A nanobody on a bacterial tyrosine phosphatase domain, one candidate at a time

The target is a tyrosine specific protein phosphatases domain-containing protein from Acidobacteriota, and the sequence used here may be just one domain of it. Proteins of this family remove phosphate groups from tyrosine. The binder is a nanobody, a single antibody domain that reaches its target mainly through three loops, CDR1, CDR2 and CDR3. Both chains are numbered sequentially from their first residue.

Target sequence: MDMTWITSRIAVGGGIWNEENMQELVRKGVTHIIDMQIEFDDRPLAEPHGVYVLYNPTDDDFQIKPPELFQRGVDFALEALSDDESKVYIHCAAGVHRAPMMTLAIMRVLGWSLEKAKDLIQTRRYVVDFADCYVESVERFMEIYERAQPETTR
Starting nanobody: QVQLVESGGGLVQAGGSLRLSCAASGFTSRVWRMEWYRQAPGKEREGVALIRTNGHGTRYADSVKGRFTISRDNAKNTVYLQMNSLKPEDTAVYYCNVIAIDAEGNSHNYWGQGTQVTVSA

Co-folded model of the target and the binder:
């Protein structure tokens, strides 16, 4: 299973292709999955294990992504993390572009600066490639998100 | 330094209304959920209403649906509980609760001191 822990509660990686992959994730304590793949839906594999899945598909097309993509992932992650025992796995096919992009948004919402979040993700998962348009997409989302938050949008 | 400042409690006749406020400040973690709980004498503390900071997903205890409304002012990070058609069984200490999530993803609970609501027959 191609999985990298970014924090003790948040992991990023590649696809979940079979039952053995899902069993390994469960064994590692994953309780919640954000599936960024347009090409594969994890829900049939996850349901027998009681693992919650957000199906949050997007293409790896190097285009600006809509804020709603990030809002769905952030809301799901924050709800999961409000339970002390939950651990979240964010993935796409290769864990290089789409999943790191979503993970960046989650970390930004949790208070990480852009530079520190990118550095942590890249240092722990060296294959990550932060495409400029994807980083811009995250920061556009953050502008909208911060305006909705009274303590972050003076 | 995290502060939760509750206000709006008091004595009211049955059928009356009160509005509770809870102002939350000093958070360095991401505030995700704000709630009202209550505890009547000799009873367990129970959830009354909750609201998430994204504006989605308000929830109410069955005993207060249609009578109580939770809302928040995003600009002030303040949550309100509008209590209408009050009944003697609504008599309790009302507590504000905030759940925030830190940079590592760990959740933290914060509680106010409580405000007394007394509903006379």
């Amino acid at each position: 299973m191609d999985m990298t822990w970014i924090t003790s509660r948040i992991a990023v990686g590649g696809g979940i292709w079979n039952e053995e992959n899902m069993q390994e994730l469960v064994r590692k304590g994953v309780t919640h999955i954000i599936d960024m793949q347009i090409e594969f839906d994890d829900r049939p594999l996850a349901e027998p294990h009681g693992v919650y899945v957000l199906y949050n598909p997007t293409d790896d097309d190097f285009q600006i992504k809509p804020p709603e993509l990030f809002q769905r992932g952030v809301d799901f992650a924050l709800e999961a993390l409000s339970d002390d025992e939950s651990k979240v796995y964010i993935h796409c096919a290769a864990g290089v572009h789409r999943a790191p992009m979503m993970t960046l948004a989650i970390m930004r919402v949790l208070g990480w600066s852009l530079e520190k979040a990118k550095d942590l993700i890249q240092t722990r998962r060296y294959v990550v490639d932060f495409a400029d348009c994807y980083v811009e997409s995250v920061e556009r989302f953050m502008e909208i998100y911060e305006r909705a938050q009274p303590e972050t949008t003076r | 330094q995290v502060q939760l400042v509750e206000s709006g409690g008091g004595l009211v006749q049955a059928g009356g209304s009160l509005r509770l406020s809870c102002a939350a400040s000093g958070f360095t973690s991401r505030v995700w959920r704000m709630e009202w709980y209550r505890q009547a004498p000799g009873k367990e503390r129970e959830g009354v209403a909750l609201i998430r900071t994204n504006g989605h997903g308000t929830r109410y205890a069955d005993s207060v649906k249609g009578r109580f409304t939770i809302s928040r002012d995003n600009a002030k990070n303040t949550v309100y509980l509008q209590m209408n058609s009050l009944k003697p069984e609504d008599t309790a200490v009302y507590y504000c609760n905030v759940i925030a999530i830190d940079a590592e993803g760990n959740s933290h609970n914060y509680w106010g001191q409580g405000t007394q609501v007394t509903v006379s027959a």

The structures here are modelled, and each verdict on binding is also a computation, drawn from how a structure prediction model rated the interface; nothing was measured, and whether any of these designs really binds is unknown.

In the starting model, the nanobody sits over a helical surface of the target and the loops beside it. From CDR1, R30 hydrogen-bonds to the backbone of target V109 and lies against V109 and Y145, W32 covers D75, L78 and E79, and R33 forms a salt bridge with E79. From CDR2, R52 also pairs with E79, while N54 hydrogen-bonds to D75. CDR3 supplies the rest: I99 and I101 meet the helix around L78, L81 and S82, A103 touches W112, E104 and G105 make backbone hydrogen bonds to T7 and R9, N106 hydrogen-bonds to R9, and S107 bonds with S82 and D84.

Each candidate below is built on the parent sequence, meaning the best design up to that point.

1. The first candidate is R30K + D102L + G105D, and it is predicted to be strongly harmful. In the parent sequence, R30 holds the V109 and Y145 area, D102 makes only slight contact with L110, and the backbone of G105 bonds to R9. With all three replacements in place, the model no longer settles on a trustworthy placement of the nanobody, so there are no new contacts to compare and no single replacement can be blamed. The parent sequence stays as it was.

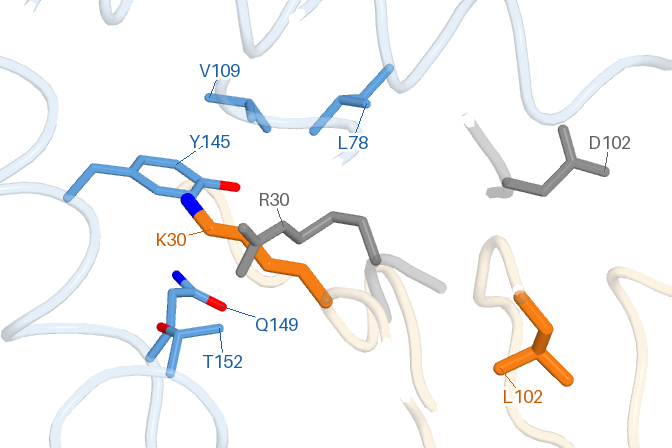
R30K and D102L near target residues L78, V109, Y145, Q149 and T152, with the old side chains in gray, the new ones in orange and the target in blue, the candidate being laid onto the parent's pose. Here and below, any dashes link polar atoms that lie close in one sampled model; the text counts only contacts that most of the models share.

2. Next comes F27L + N54R + N106Q, which is expected to hurt binding badly. F27, in CDR1, has no lasting contact with the target, whereas N54 bonds to D75 and N106 to R9. Again the model finds no dependable placement, so the fate of those two hydrogen bonds cannot be read, nor can the three replacements be told apart. None is kept.

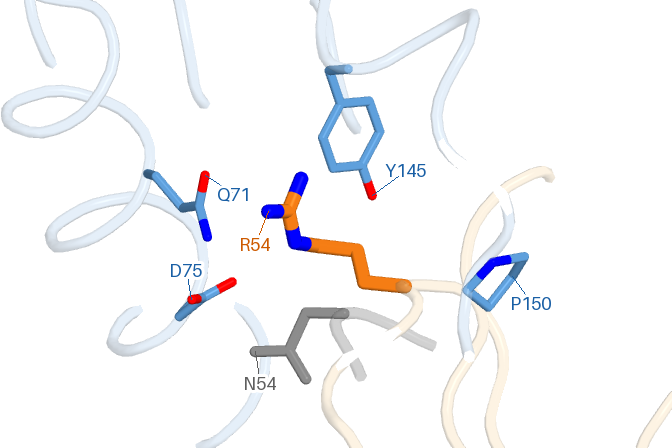
N54R in CDR2, with target residues Q71, D75, Y145 and P150.

3. The candidate N54R + E104Q + S107N is computed to be unfavorable. The nanobody shifts on the target. R54 lies against Y145 and no longer bonds to D75; Q104 keeps the backbone hydrogen bond to T7; N107 still touches S82 but now bonds to the backbones of L81 and D83 instead of reaching D84. Elsewhere, W32 leaves D75 and N106 loses R9. New bonds at position 107 may not make up for those losses, though the three replacements cannot be separated. The parent sequence is unchanged.

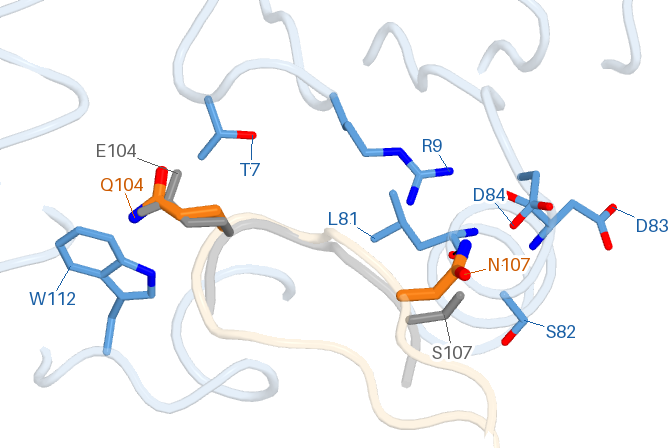
S107N and E104Q in CDR3, with target residues T7, R9, L81, S82, D83, D84 and W112.

4. F27I, a single replacement in CDR1, is predicted to be helpful. The contacts say little about why: F27 had no steady partner on the target, and I27 makes only a glancing contact with T153. The benefit may lie within the nanobody itself, but nothing here shows that. F27I is carried forward into the parent sequence.

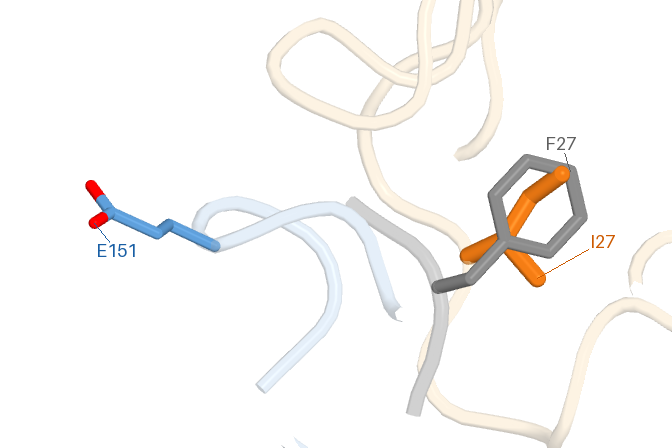
F27I in CDR1, with target residue E151.

5. With R30N, the modelled interaction gets much weaker. In the current parent sequence, R30 bonds to the backbone of V109, lies against V109 and Y145, and forms a salt bridge with E146, although the like-charged R154 is close by. N30 keeps only the hydrogen bond to V109, and R33 loses one to S82. Asparagine is shorter and uncharged, which probably explains the lost contacts at this position. R30 stays.

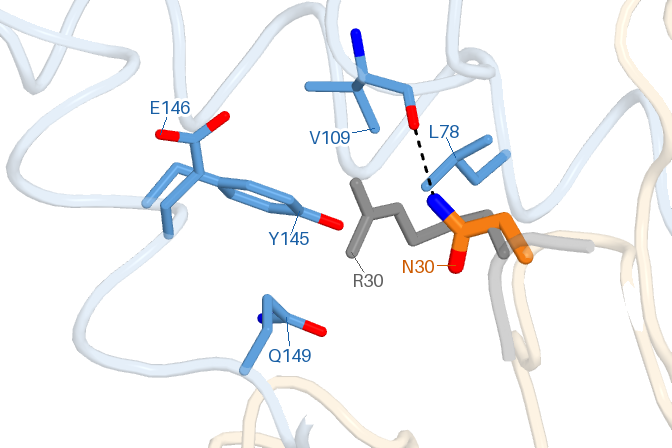
R30N in CDR1, with target residues L78, V109, Y145, E146 and Q149.

6. S107K is expected to hurt. On paper it looks sensible, since lysine is positive and this edge of the target carries acidic residues; K107 does form a salt bridge with D84 while still resting against S82. The contacts therefore don't explain the result. What they do show is that an added salt bridge is not enough to earn a better prediction. S107 remains.

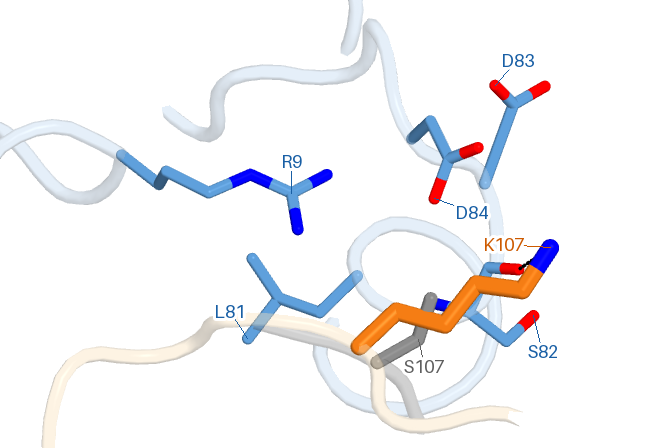
S107K in CDR3, with target residues R9, L81, S82, D83 and D84.

7. The candidate R52P + A103G + N106Y is predicted to destabilize the complex severely. P52 cannot replace the salt bridge R52 made with E79, and G103 keeps its backbone bond to W112 but loses the side-chain contact. Y106, by contrast, bonds to S8 and lies against R9. Around them, R30 gives up V109's backbone and Y145 for L110 and G111, and W32 leaves D75. The lost charge pair is a plausible part of the damage, but the replacements came together. None is carried forward.

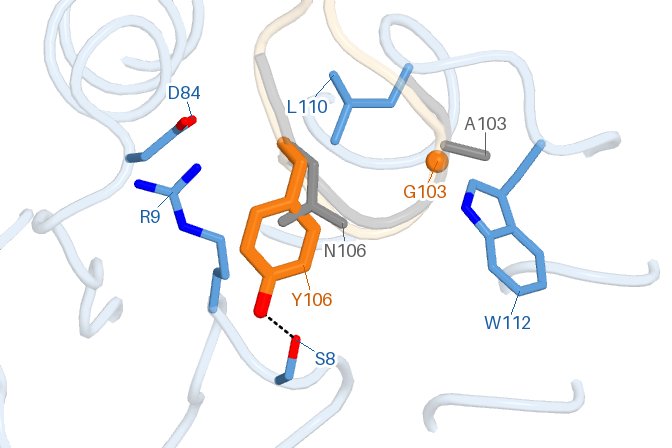
A103G and N106Y in CDR3, with target residues S8, R9, D84, L110 and W112.

8. R30W + T53Q + A103T is computed to be highly unfavorable. W30 covers L78, V109 and Y145 but gives up R30's hydrogen bond and its salt bridge with E146. Q53 rests on Q149, and T103 touches G111 as well as W112 while keeping its backbone bond. Meanwhile W32 leaves D75, and framework residue N77 leaves P150. Since the replaced positions mostly gain surface contact, the cause is unclear. The parent sequence stands.

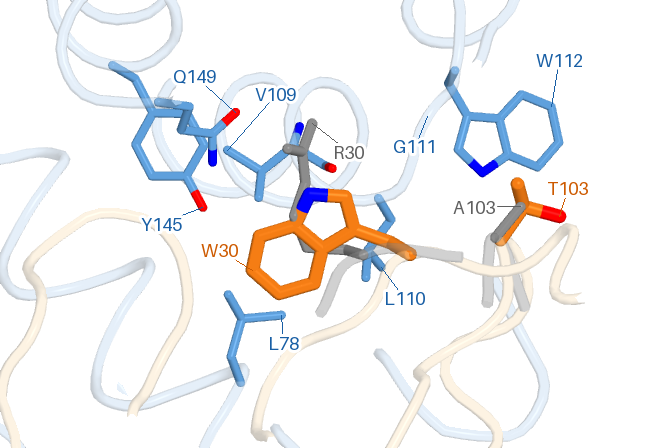
R30W and A103T, with target residues L78, V109, L110, G111, W112, Y145 and Q149.

9. A103L, tried alone, is predicted to stabilize the complex. A103 already touched W112 and bonded to it through its backbone. L103 keeps both contacts and adds G111, at the cost of R30's contact with Y145 and I101's with S82. Leucine's larger greasy side chain likely fills more of the space beside W112. A103L joins F27I in the parent sequence.

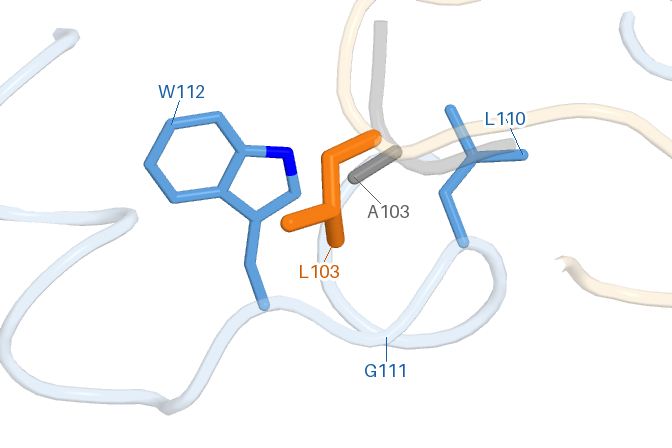
A103L in CDR3, with target residues L110, G111 and W112.

10. N54M is predicted to be harmful. M54 gains plenty of greasy contact, with L78, V109 and Y145, plus a backbone hydrogen bond to Y145. Yet the hydrogen bond to D75 is gone, the pose shifts, W32 loses D75 and its bond to E79, and R33 loses S82. A nonpolar side chain cannot bond to D75 as asparagine does, which may be part of the cost. N54 is kept.

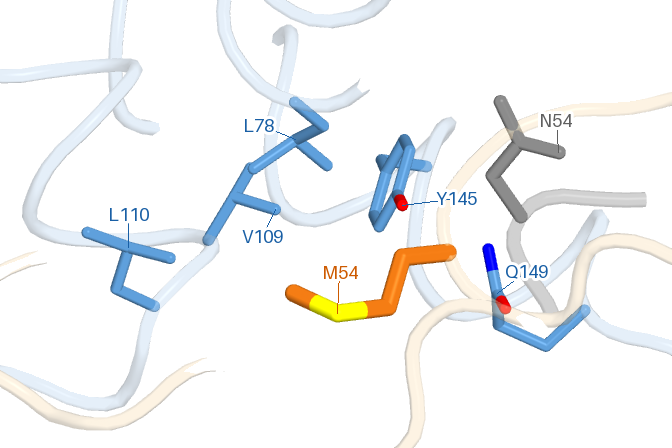
N54M in CDR2, with target residues L78, V109, L110, Y145 and Q149, the old binder being laid onto the new pose.

11. N54I is also expected to hurt. I54 sits against L78 and Y145, and the bond to D75 disappears once more, along with the same W32 and R33 contacts that methionine cost. A second nonpolar side chain thus gives much the same picture, consistent with a preference for a polar residue here. The parent sequence does not change.

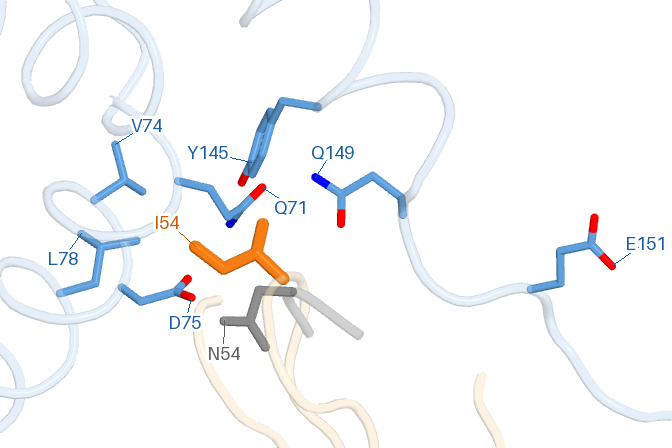
N54I in CDR2, with target residues Q71, V74, D75, L78, Y145, Q149 and E151.

12. For R30F + R52N + S107P, the modelled interaction gets stronger. F30 spreads over L78, V109, L110 and Y145, replacing R30's hydrogen bond and salt bridge. N52 loses the pairing with E79 and only grazes P150, while P107 touches L81, S82 and D84. The pose shifts, E104 gains a bond to the backbone of S8, and N106 now lies against R9. W32 and R33 lose the same contacts as in the two previous candidates, so those losses alone need not sink a design. The ring at position 30 suits its mostly greasy surroundings, but the credit remains shared. All three replacements enter the parent sequence.

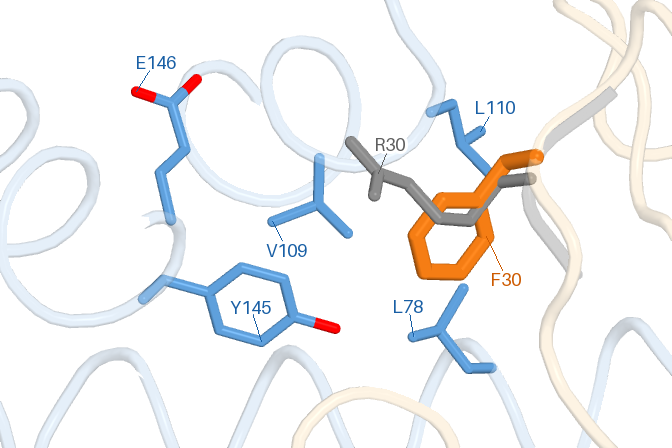
R30F in CDR1, with target residues L78, V109, L110, Y145 and E146.

13. F30I is computed to be unfavorable. I30 still touches V109 and L110 but no longer L78 or Y145, and E104 loses its bond to the backbone of S8. Isoleucine is greasy too, but smaller and without a ring, so it probably covers less of this patch. F30 stays.

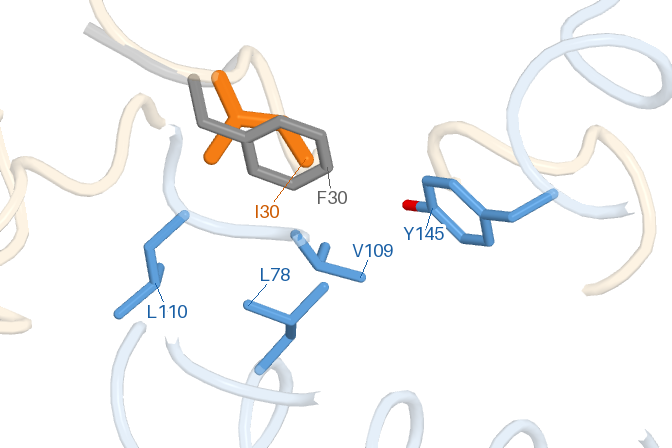
F30I in CDR1, with target residues L78, V109, L110 and Y145.

14. F30P is predicted to be harmful as well. P30 keeps only L110 of the four residues that F30 covered. N54 does regain a hydrogen bond to D75, but that evidently doesn't compensate. Proline's small side chain likely leaves much of the patch uncovered. The parent sequence still carries F30.

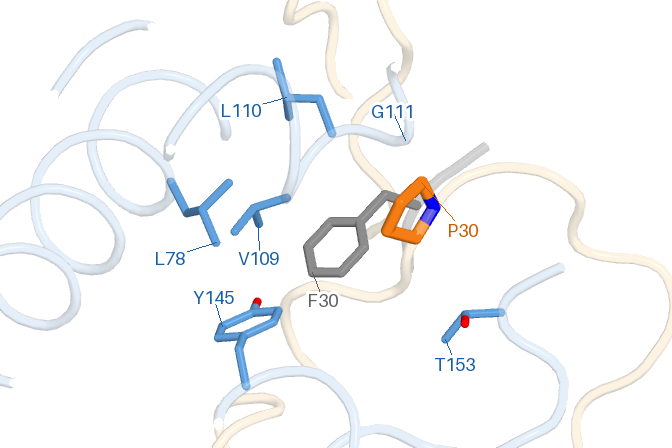
F30P in CDR1, with target residues L78, V109, L110, G111, Y145 and T153.

15. The candidate F30R + I99K + L103R is expected to hurt severely. R30 recovers its bond to the backbone of V109 and its salt bridge with E146, but loses L78, L110 and Y145. K99 drops the contact I99 made with S82, while R103 holds on to G111 and W112. E104 also moves off T7, though W32 gains S82 and N54 gains D75. Swapping greasy side chains for charged ones may cost more than the new polar contacts return, but the three effects cannot be separated. None is adopted.

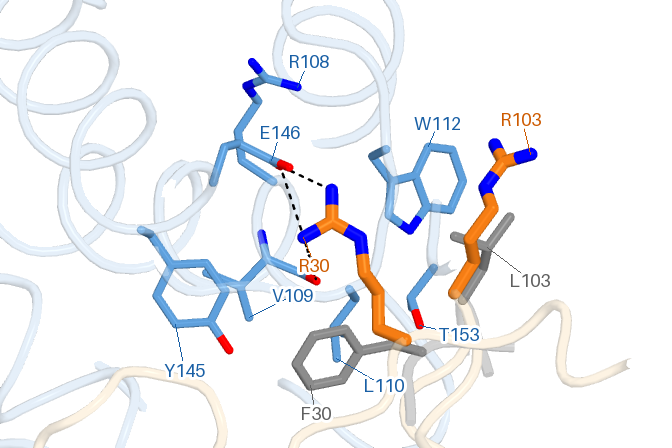
F30R and L103R, with target residues R108, V109, L110, W112, Y145, E146 and T153.

16. T53L + N54D + L103Y is predicted to destabilize the complex strongly. L53 trades a slight touch on Y145 for contact with Q149. D54 comes close to D75, and two negative charges repel, a likely source of trouble. Y103 keeps all of L103's contacts and adds L110, while W32 loses E79. Since Y103 looks well placed by its contacts, they give no reason to fault it, but the test doesn't isolate it. The parent sequence remains as it was.

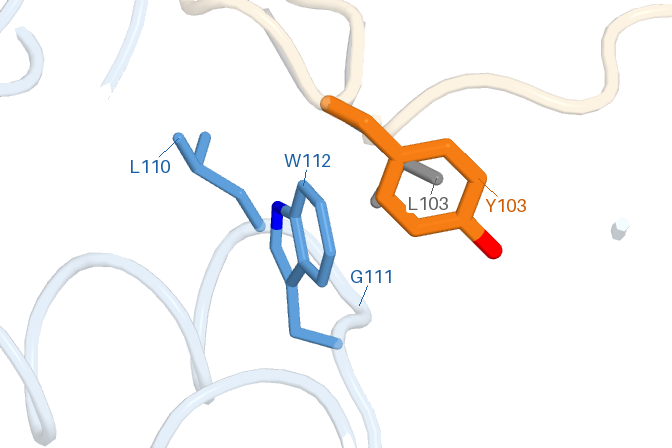
L103Y in CDR3, with target residues L110, G111 and W112.

The best design overall is therefore the parent sequence that came out of the twelfth candidate, carrying F27I, R30F, R52N, A103L and S107P. Its predicted interaction is far stronger than that of the starting nanobody, and the model is confident in its interface.

Final nanobody: QVQLVESGGGLVQAGGSLRLSCAASGITSFVWRMEWYRQAPGKEREGVALINTNGHGTRYADSVKGRFTISRDNAKNTVYLQMNSLKPEDTAVYYCNVIAIDLEGNPHNYWGQGTQVTVSA

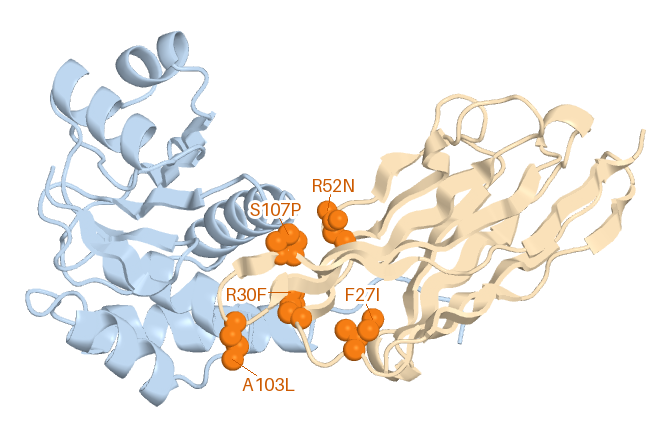
The whole final complex, with the target in pale blue, the binder in pale orange and the side chains that differ from the start as orange spheres.

What does this target want from a binder? The predictions favor a broad greasy side chain at position 30, over target residues L78, V109, L110 and Y145. Phenylalanine does better than isoleucine or proline there, though tryptophan fared badly in a mixed candidate built on an earlier parent. At position 103, leucine is favored beside G111 and W112: it beat alanine on its own, while glycine, threonine, arginine and tyrosine appeared only in mixed candidates that did poorly.

Position 54 is best left as asparagine. Methionine and isoleucine each hurt alone, and arginine and aspartate did no better in company; a negative charge facing D75 is especially hard to justify. At position 107, lysine is disfavored despite its salt bridge, and proline is promising but never tested alone. Isoleucine at position 27 helps for reasons the contacts don't reveal.

Around these positions, the final model relies on R33 pairing with E79, W32 and I101 covering the helix near L78, and E104, G105 and N106 holding T7, S8 and R9. The predictions favor keeping that framework of contacts, filling the greasy patches with side chains that fit, and not counting on an extra charge or hydrogen bond to pay for lost coverage.